Scientist: The target is the acyl-coenzyme A thioesterase THEM4 from a Dehalococcoidia bacterium: MARRRLTRDDLAVETCCFVCDPANEDGLHIEFFLDEEAGRVLAEYTPTSAHEGAPGVIHGGVVGAILDDAMAWAVNVLSGSFGLTRRGEIEYSRIVRPGEPYTVTAWISEIGQHRAATVAELHDAEEHLCCATKAEFSLISHEEARLAFERRTAAGGE

The starting binder is a nanobody: EVQLVESGGGVVQPGRSLRLSCAASGFTFSDYVMHWVRQAPGKGLEWIGNILPTGYTHYNPSLKSLVTISRDDSTNTLYLQMNSLRAEDTAIYYCARSKGLVIEGQLHQLDSWGKGTLVTVSS

Co-folded model of the target and the binder:
């Protein structure tokens, strides 16, 4: 089974994503992979204490950002469209702790012409579910996304 | 009632082209991912590809250069165009649907199937 690393070349537009862009000095630098046969985006995450909310507990918002970005990757590389998060919900079932390894999996659960429903999950090293997210993305074409975002990006950085 | 009805099968000579159709009824066709799957004699199911509501397609890499999937949402019809047919393309061809993105390894997630149409490639 081949897993393919996802990089900037897989995006319709360049970003300075807090979660995954290696050039964002303040970011998490999460590496995402595509399992093409399963249609799933994968990542590994080992949080540090800098990511804490309550003492010894990783901030729920940080986990949320990682799961959202995983789902966005699934939409962007598997749907033929660019996705923007419209809404989401997260259920936290087990505490996420600094220094321990976690796995992220995300996929498209439903897709229509203008919207996609997605799921992402975070599991611990024993494969227990720690967090689950359902989200809905609005879809625009890659061409529309490039026109909308590359003009802003090109004006500022090209 | 969900119904998927394949047509266009038959006997065809090697090297020829054939277009299969799948007529859909009983659901909002434009909301679903549509798939083609085939089963050759004595073999397992082989996923051919899909087409999303967005019009985007995914194909089995081994078949990508030989097939084209399209849809006409105004007539609720799914199509499979096959070119340069070979004897190993002899199979029963099924259409199927899903709400989610289903690719080769997850055929059990296809929630409705047609009964299939037989294509025989024979000289």
């Amino acid at each position: 089974m081949a897993r393919r690393r996802l990089t900037r070349d897989d995006l319709a537009v360049e970003t300075c994503c807090f979660v995954c862009d290696p050039a964002n000095e303040d970011g998490l630098h999460i590496e995402f992979f595509l399992d093409e046969e399963a249609g799933r985006v994968l990542a590994e995450y080992t949080p540090t204490s800098a990511h804490e909310g309550a003492p010894g507990v990783i901030h729920g918002g940080v986990v949320g950002a990682i799961l959202d970005d995983a789902m966005a990757w699934a939409v962007n590389v598997l749907s033929g469209s660019f996705g923007l998060t419209r809404r989401g919900e997260i259920e936290y079932s087990r505490i996420v702790r600094p220094g321990e390894p976690y796995t992220v999996t995300a996929w498209i659960s439903e897709i229509g012409q203008h919207r996609a429903a997605t799921v992402a999950e975070l599991h611990d090293a024993e494969e227990h579910l720690c967090c689950a997210t359902k989200a809905e993305f609005s879809l625009i074409s890659h061409e529309e996304a490039r026109l909308a975002f590359e003009r802003r990006t090109a004006a500022g950085g090209e | 009632e969900v119904q998927l009805v394949e047509s266009g099968g038959g006997v065809v000579q090697p090297g020829r082209s054939l277009r299969l159709s799948c007529a859909a009824s009983g659901f909002t066709f434009s909301d679903y991912v549509m798939h083609w799957v085939r089963q050759a004699p004595g073999k397992g199911l082989e996923w051919i590809g899909n087409i999303l509501p967005t019009g985007y397609t995914h194909y089995n890499p081994s078949l990508k250069s030989l097939v084209t999937i399209s849809r006409d949402d105004s007539t609720n019809t799914l199509y499979l165009q096959m070119n340069s047919l070979r004897a190993e393309d002899t199979a029963i061809y099924y259409c199927a649907r899903s709400k989610g993105l289903v690719i080769e390894g997850q055929l059990h997630q296809l929630d409705s199937w047609g009964k299939g149409t037989l294509v025989t490639v024979s000289s």

How does it sit?

Colleague: It has no reliably placed binding pose. All structures here are modelled, so every effect on binding is a prediction, not a measurement. Numbering runs sequentially along each chain rather than following an antibody scheme.

Scientist: The first mutant carries Ile103Leu and Gly105Ser in the binder's CDR3 loop, where neither original residue has dependable contacts. What happens to binding?

Colleague: Predicted binding increases, making this the running best. A defined pose appears, with Leu103 grazing the target's Glu36–Gly39 loop and Ser105 hydrogen-bonding to its Glu37 backbone. That bond may anchor CDR3, though either replacement could be responsible.

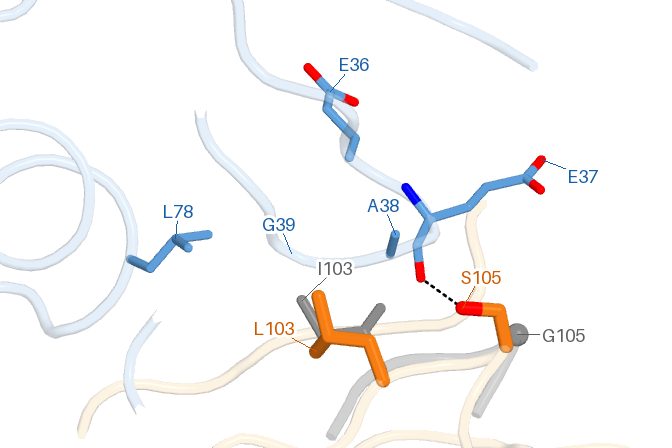
Ile103Leu and Gly105Ser near target Glu36–Gly39, with old side chains gray, new ones orange and target residues blue. The close-ups each come from a single predicted structure, whose polar contacts are dashed; the description keeps to bonds found in a majority of the models.

Scientist: Following Val33Ile in CDR1 and Ser105Ile, how does the binder compare with the running best? Val33 brushes target Ile111, and Ser105 makes that backbone bond.

Colleague: It is predicted to bind worse, and its placement becomes uncertain. Losing serine's hydroxyl could explain this, as could extra bulk at 33.

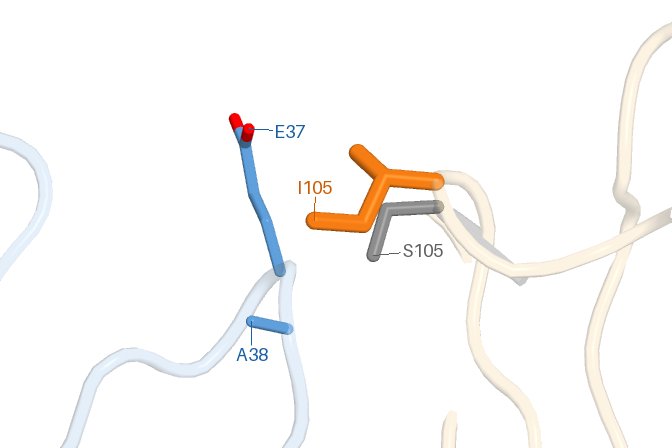
Ser105Ile beside target Glu37 and Ala38.

Scientist: Pro53 in CDR2 rests against target Ile111, Gly112 and Gln113. Should we expect improvement from Pro53Asn?

Colleague: No, expect a steep decline, with no clear pose. Proline's compact ring probably both fits this surface and stiffens the loop, which polar, flexible asparagine would do poorly.

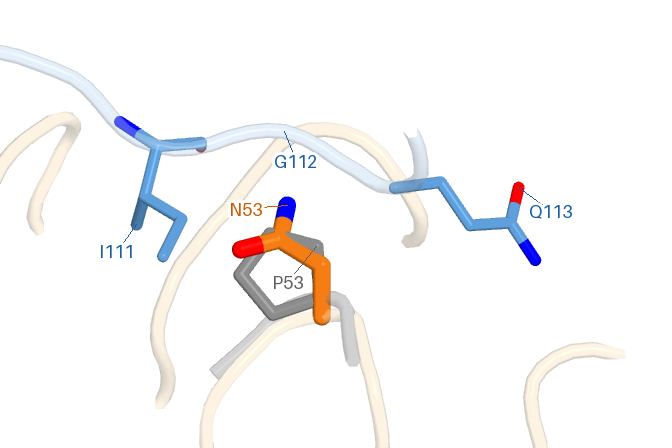
Pro53Asn beside target Ile111, Gly112 and Gln113.

Scientist: Is Thr54Leu with Lys99Ser an upgrade? Thr54 hydrogen-bonds to the target's Ser79 backbone and contacts Gln113. Lys99, in CDR3, lies against target Glu110 and pairs backbones with Ile111.

Colleague: No, it's a large predicted downgrade, without a settled pose. Leucine lacks threonine's hydroxyl and serine lacks lysine's reach, so both may cost contacts.

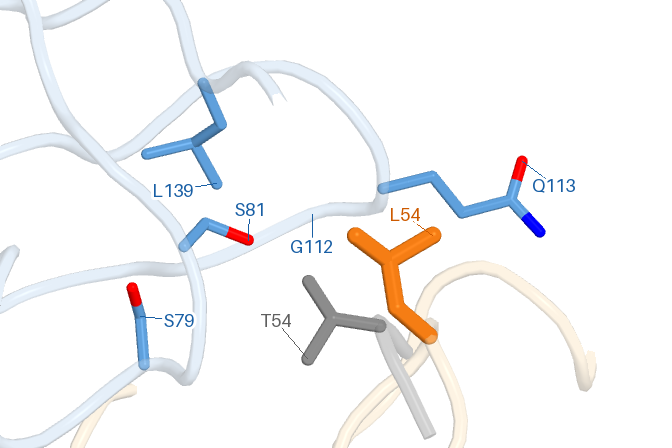
Thr54Leu, laid onto the earlier pose, near target Ser79 and Gln113.

Scientist: Describe the affinity change from Pro53Met with Leu103Ile. These replace the proline against target Ile111–Gln113 and the leucine skimming target Glu36–Gly39.

Colleague: Predicted affinity falls, and the pose is unreliable. Methionine may lack the rigidity needed at 53, but restoring isoleucine at 103 could also contribute.

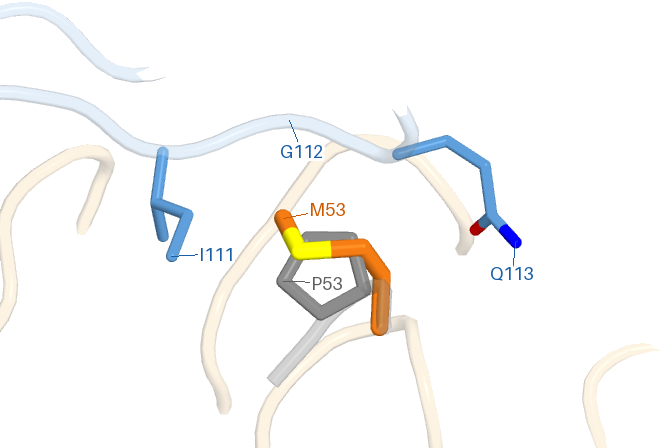
Pro53Met beside target Ile111, Gly112 and Gln113.

Scientist: Characterise the effect of Ser30Tyr with Glu104Asp. Ser30, in CDR1, just reaches target Gln113, while CDR3's Glu104 sits near the similarly negative target Glu37.

Colleague: Neutral: predicted binding is about the same, so the running best stays. Tyr30 and Asp104 only graze those respective neighbours. Aspartate is shorter but still negative, so presumably offers no attraction.

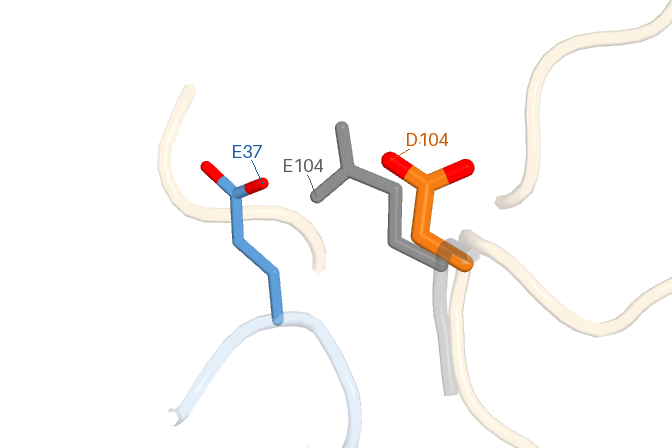
Glu104Asp beside target Glu37.

Scientist: What happens to binding with Pro53Phe, which puts an aromatic ring where proline meets target Ile111–Gln113?

Colleague: Predicted binding decreases sharply, leaving no trustworthy pose. Alongside asparagine and methionine, this suggests that proline's shape and backbone constraint matter more than hydrophobicity alone.

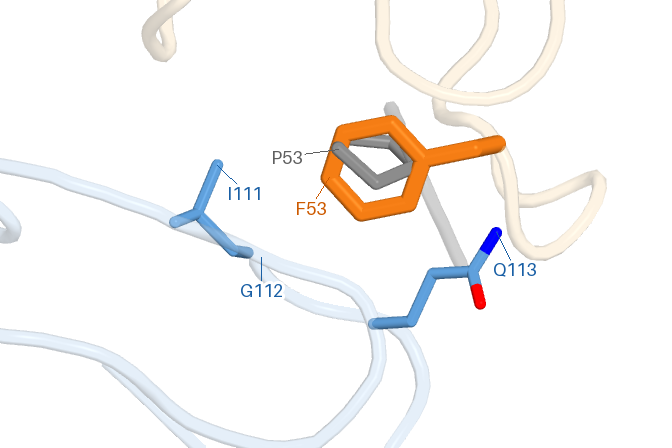
Pro53Phe beside target Ile111, Gly112 and Gln113.

Scientist: Asp31 in CDR1 brushes target Ile111, and Leu52 in CDR2 leans on target Ser79 and Ile111. How does a mutant with Asp31Lys and Leu52Asn compare?

Colleague: It is predicted to bind far worse than the running best, and cannot be placed confidently. A polar amide may suit Ile111 poorly, although the charge reversal at 31 cannot be excluded as the cause.

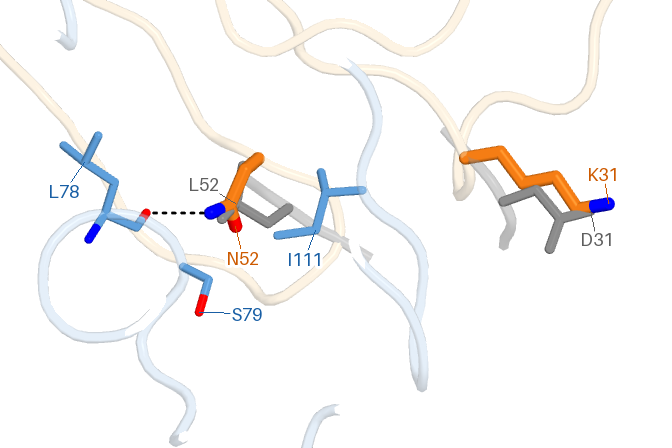
Leu52Asn and Asp31Lys near target Leu78, Ser79 and Ile111.

Scientist: Should we expect improvement from Thr54Ile with Gly100His? Thr54 bonds to target Ser79 and touches Gln113, while CDR3's Gly100 lightly meets target Ser109 and Glu110.

Colleague: No, expect a large decline and an uncertain pose. Isoleucine keeps threonine's branching but loses its hydroxyl, and histidine may crowd the target strand. Their shares cannot be separated.

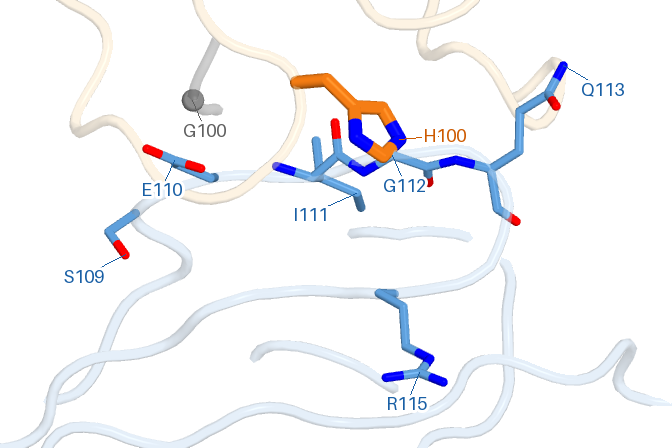
Gly100His, laid onto the earlier pose, near target Ser109, Glu110 and Ile111.

Scientist: Tyr56 in CDR2 lies against target Leu78, Ser79 and Gly80. Is Tyr56Asn an upgrade?

Colleague: Yes, it's a predicted upgrade and becomes the running best. Asn56 still contacts Ser79 and Gly80, and hydrogen-bonds to the Leu78 backbone. Helix ends often expose backbone carbonyls, which may explain why an amide suits this spot.

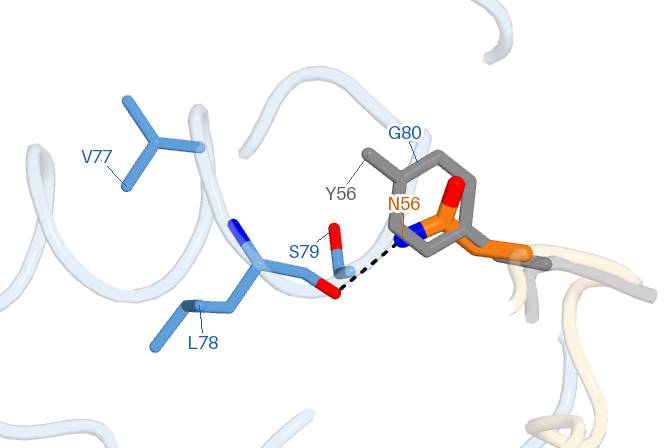
Tyr56Asn beside target Leu78, Ser79 and Gly80.

Scientist: Glu104 now makes only glancing contact with target Glu37. Describe the affinity change from Glu104Arg.

Colleague: Predicted affinity rises, and the replacement is kept. Arg104 forms a salt bridge and a backbone hydrogen bond with Glu37, so complementary charge probably helps. Binder Leu101 also pairs backbones with target Ile108, and Leu103 settles against target Ala38, though binder Gln106 loses its bond to Ala38.

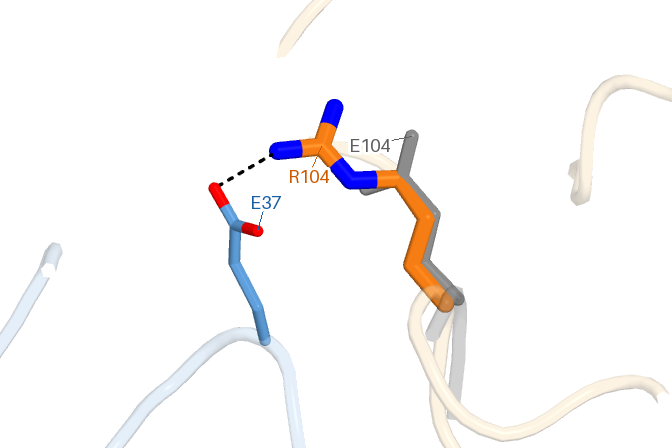
Glu104Arg beside target Glu37.

Scientist: Ser105 sits against target Glu37, bonding to its backbone through both main chain and side chain. What is the effect of Ser105Asp?

Colleague: Unfavourable: predicted binding suffers. Asp105 still touches Glu37, but like charges now meet. Repulsion probably shifts the loop, since binder Leu101 and Arg104 lose their backbone bonds and Leu103 loses its packing against target Ala38.

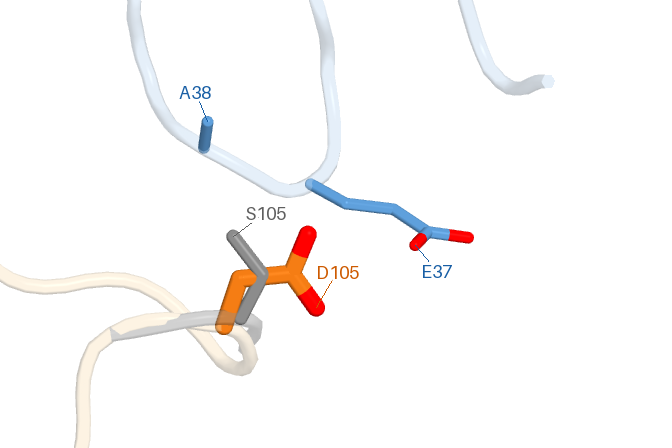
Ser105Asp beside target Glu37 and Ala38.

Scientist: What happens with Leu52Val and Asn56Tyr together? Leu52 contacts target Ser79 and Ile111, while Asn56 bonds to target Leu78 and touches Ser79 and Gly80.

Colleague: Predicted binding increases, and both carry forward. Val52 only skims Leu78, Ser79 and Ile111, while Tyr56 again covers Leu78–Gly80. Because asparagine beats tyrosine when 52 is leucine, valine may supply the gain or alter what suits 56. The contacts don't explain it.

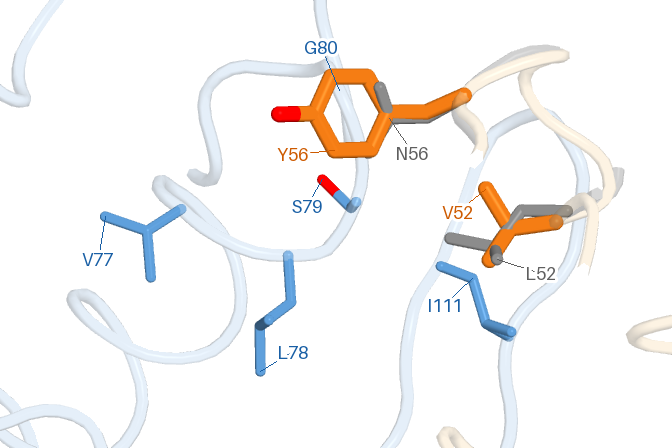
Asn56Tyr and Leu52Val near target Leu78, Ser79, Gly80 and Ile111.

Scientist: Leu101 touches target Leu78 and Ile108, pairing backbones with the latter. Following Leu101Val, how does the binder compare?

Colleague: It is predicted to bind better and becomes the running best. Val101 keeps the backbone bond and nestles against target Ile108 and Ile111, while binder Leu103 gains contact with target Glu36. Valine favours extended backbones, which may suit pairing with this strand.

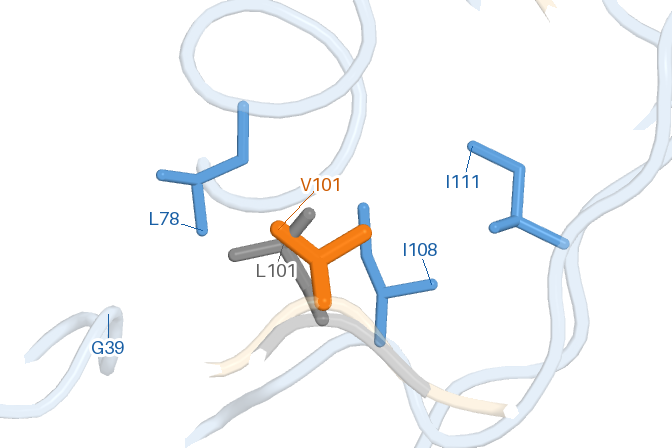
Leu101Val near target Leu78, Ile108 and Ile111.

Scientist: Gly100 now shares a backbone hydrogen bond with target Ser109. Should we expect improvement from Gly100Asn?

Colleague: No, expect a decline. Asn100 touches Ser109 without that bond, and binder Lys99 loses its backbone bond to target Ile111. A side chain here probably prises the strands apart.

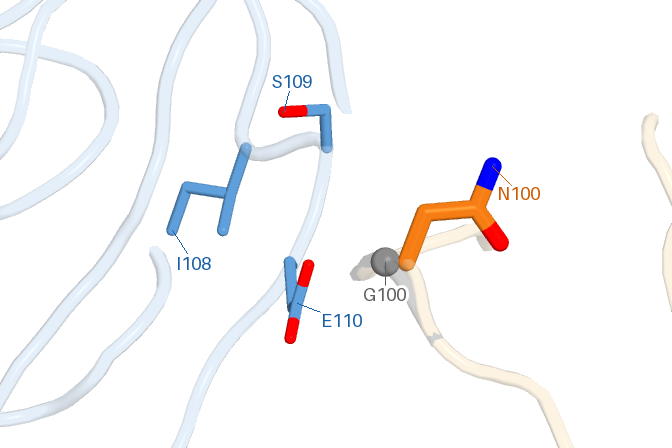
Gly100Asn beside target Ile108, Ser109 and Glu110.

Scientist: Which design comes out best overall?

Colleague: The one carrying Leu52Val, Leu101Val, Ile103Leu, Glu104Arg and Gly105Ser, with tyrosine back at 56. It has a confidently modelled interface and is predicted to bind far better than the start: EVQLVESGGGVVQPGRSLRLSCAASGFTFSDYVMHWVRQAPGKGLEWIGNIVPTGYTHYNPSLKSLVTISRDDSTNTLYLQMNSLRAEDTAIYYCARSKGVVLRSQLHQLDSWGKGTLVTVSS

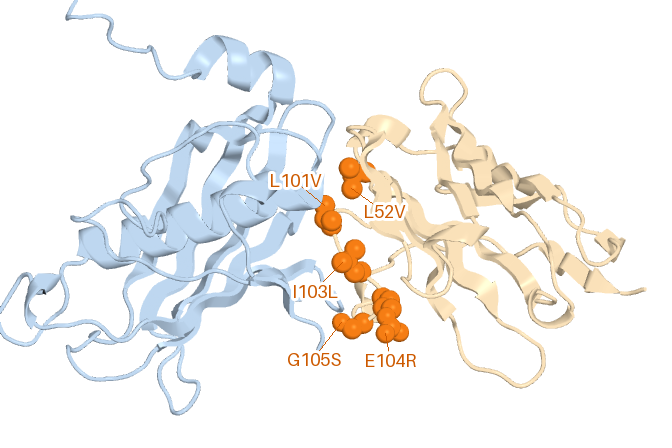
The final complex, with the target pale blue, the binder pale orange and side chains differing from the start as orange spheres.

Scientist: So what does this target want from a binder?

Colleague: The predictions favour a CDR3 that pairs backbones with the target's Ile108–Ile111 strand, using Lys99, glycine at 100 and compact, hydrophobic valine at 101. Against the target's acidic Glu36–Gly39 loop, they favour leucine at 103, positive arginine at 104 and serine's small hydroxyl side chain at 105.

In CDR2, they favour rigid Pro53 against target Ile111–Gln113, with Thr54 and His58 hydrogen-bonding to the target's helix end at Ser79 and Leu78, and the Val52 and Tyr56 pair packed alongside.

They argue against replacing Pro53, adding a side chain at 100 or placing negative charge beside target Glu37. Removing the hydroxyl at 54 also looks costly, though that evidence comes only from paired replacements.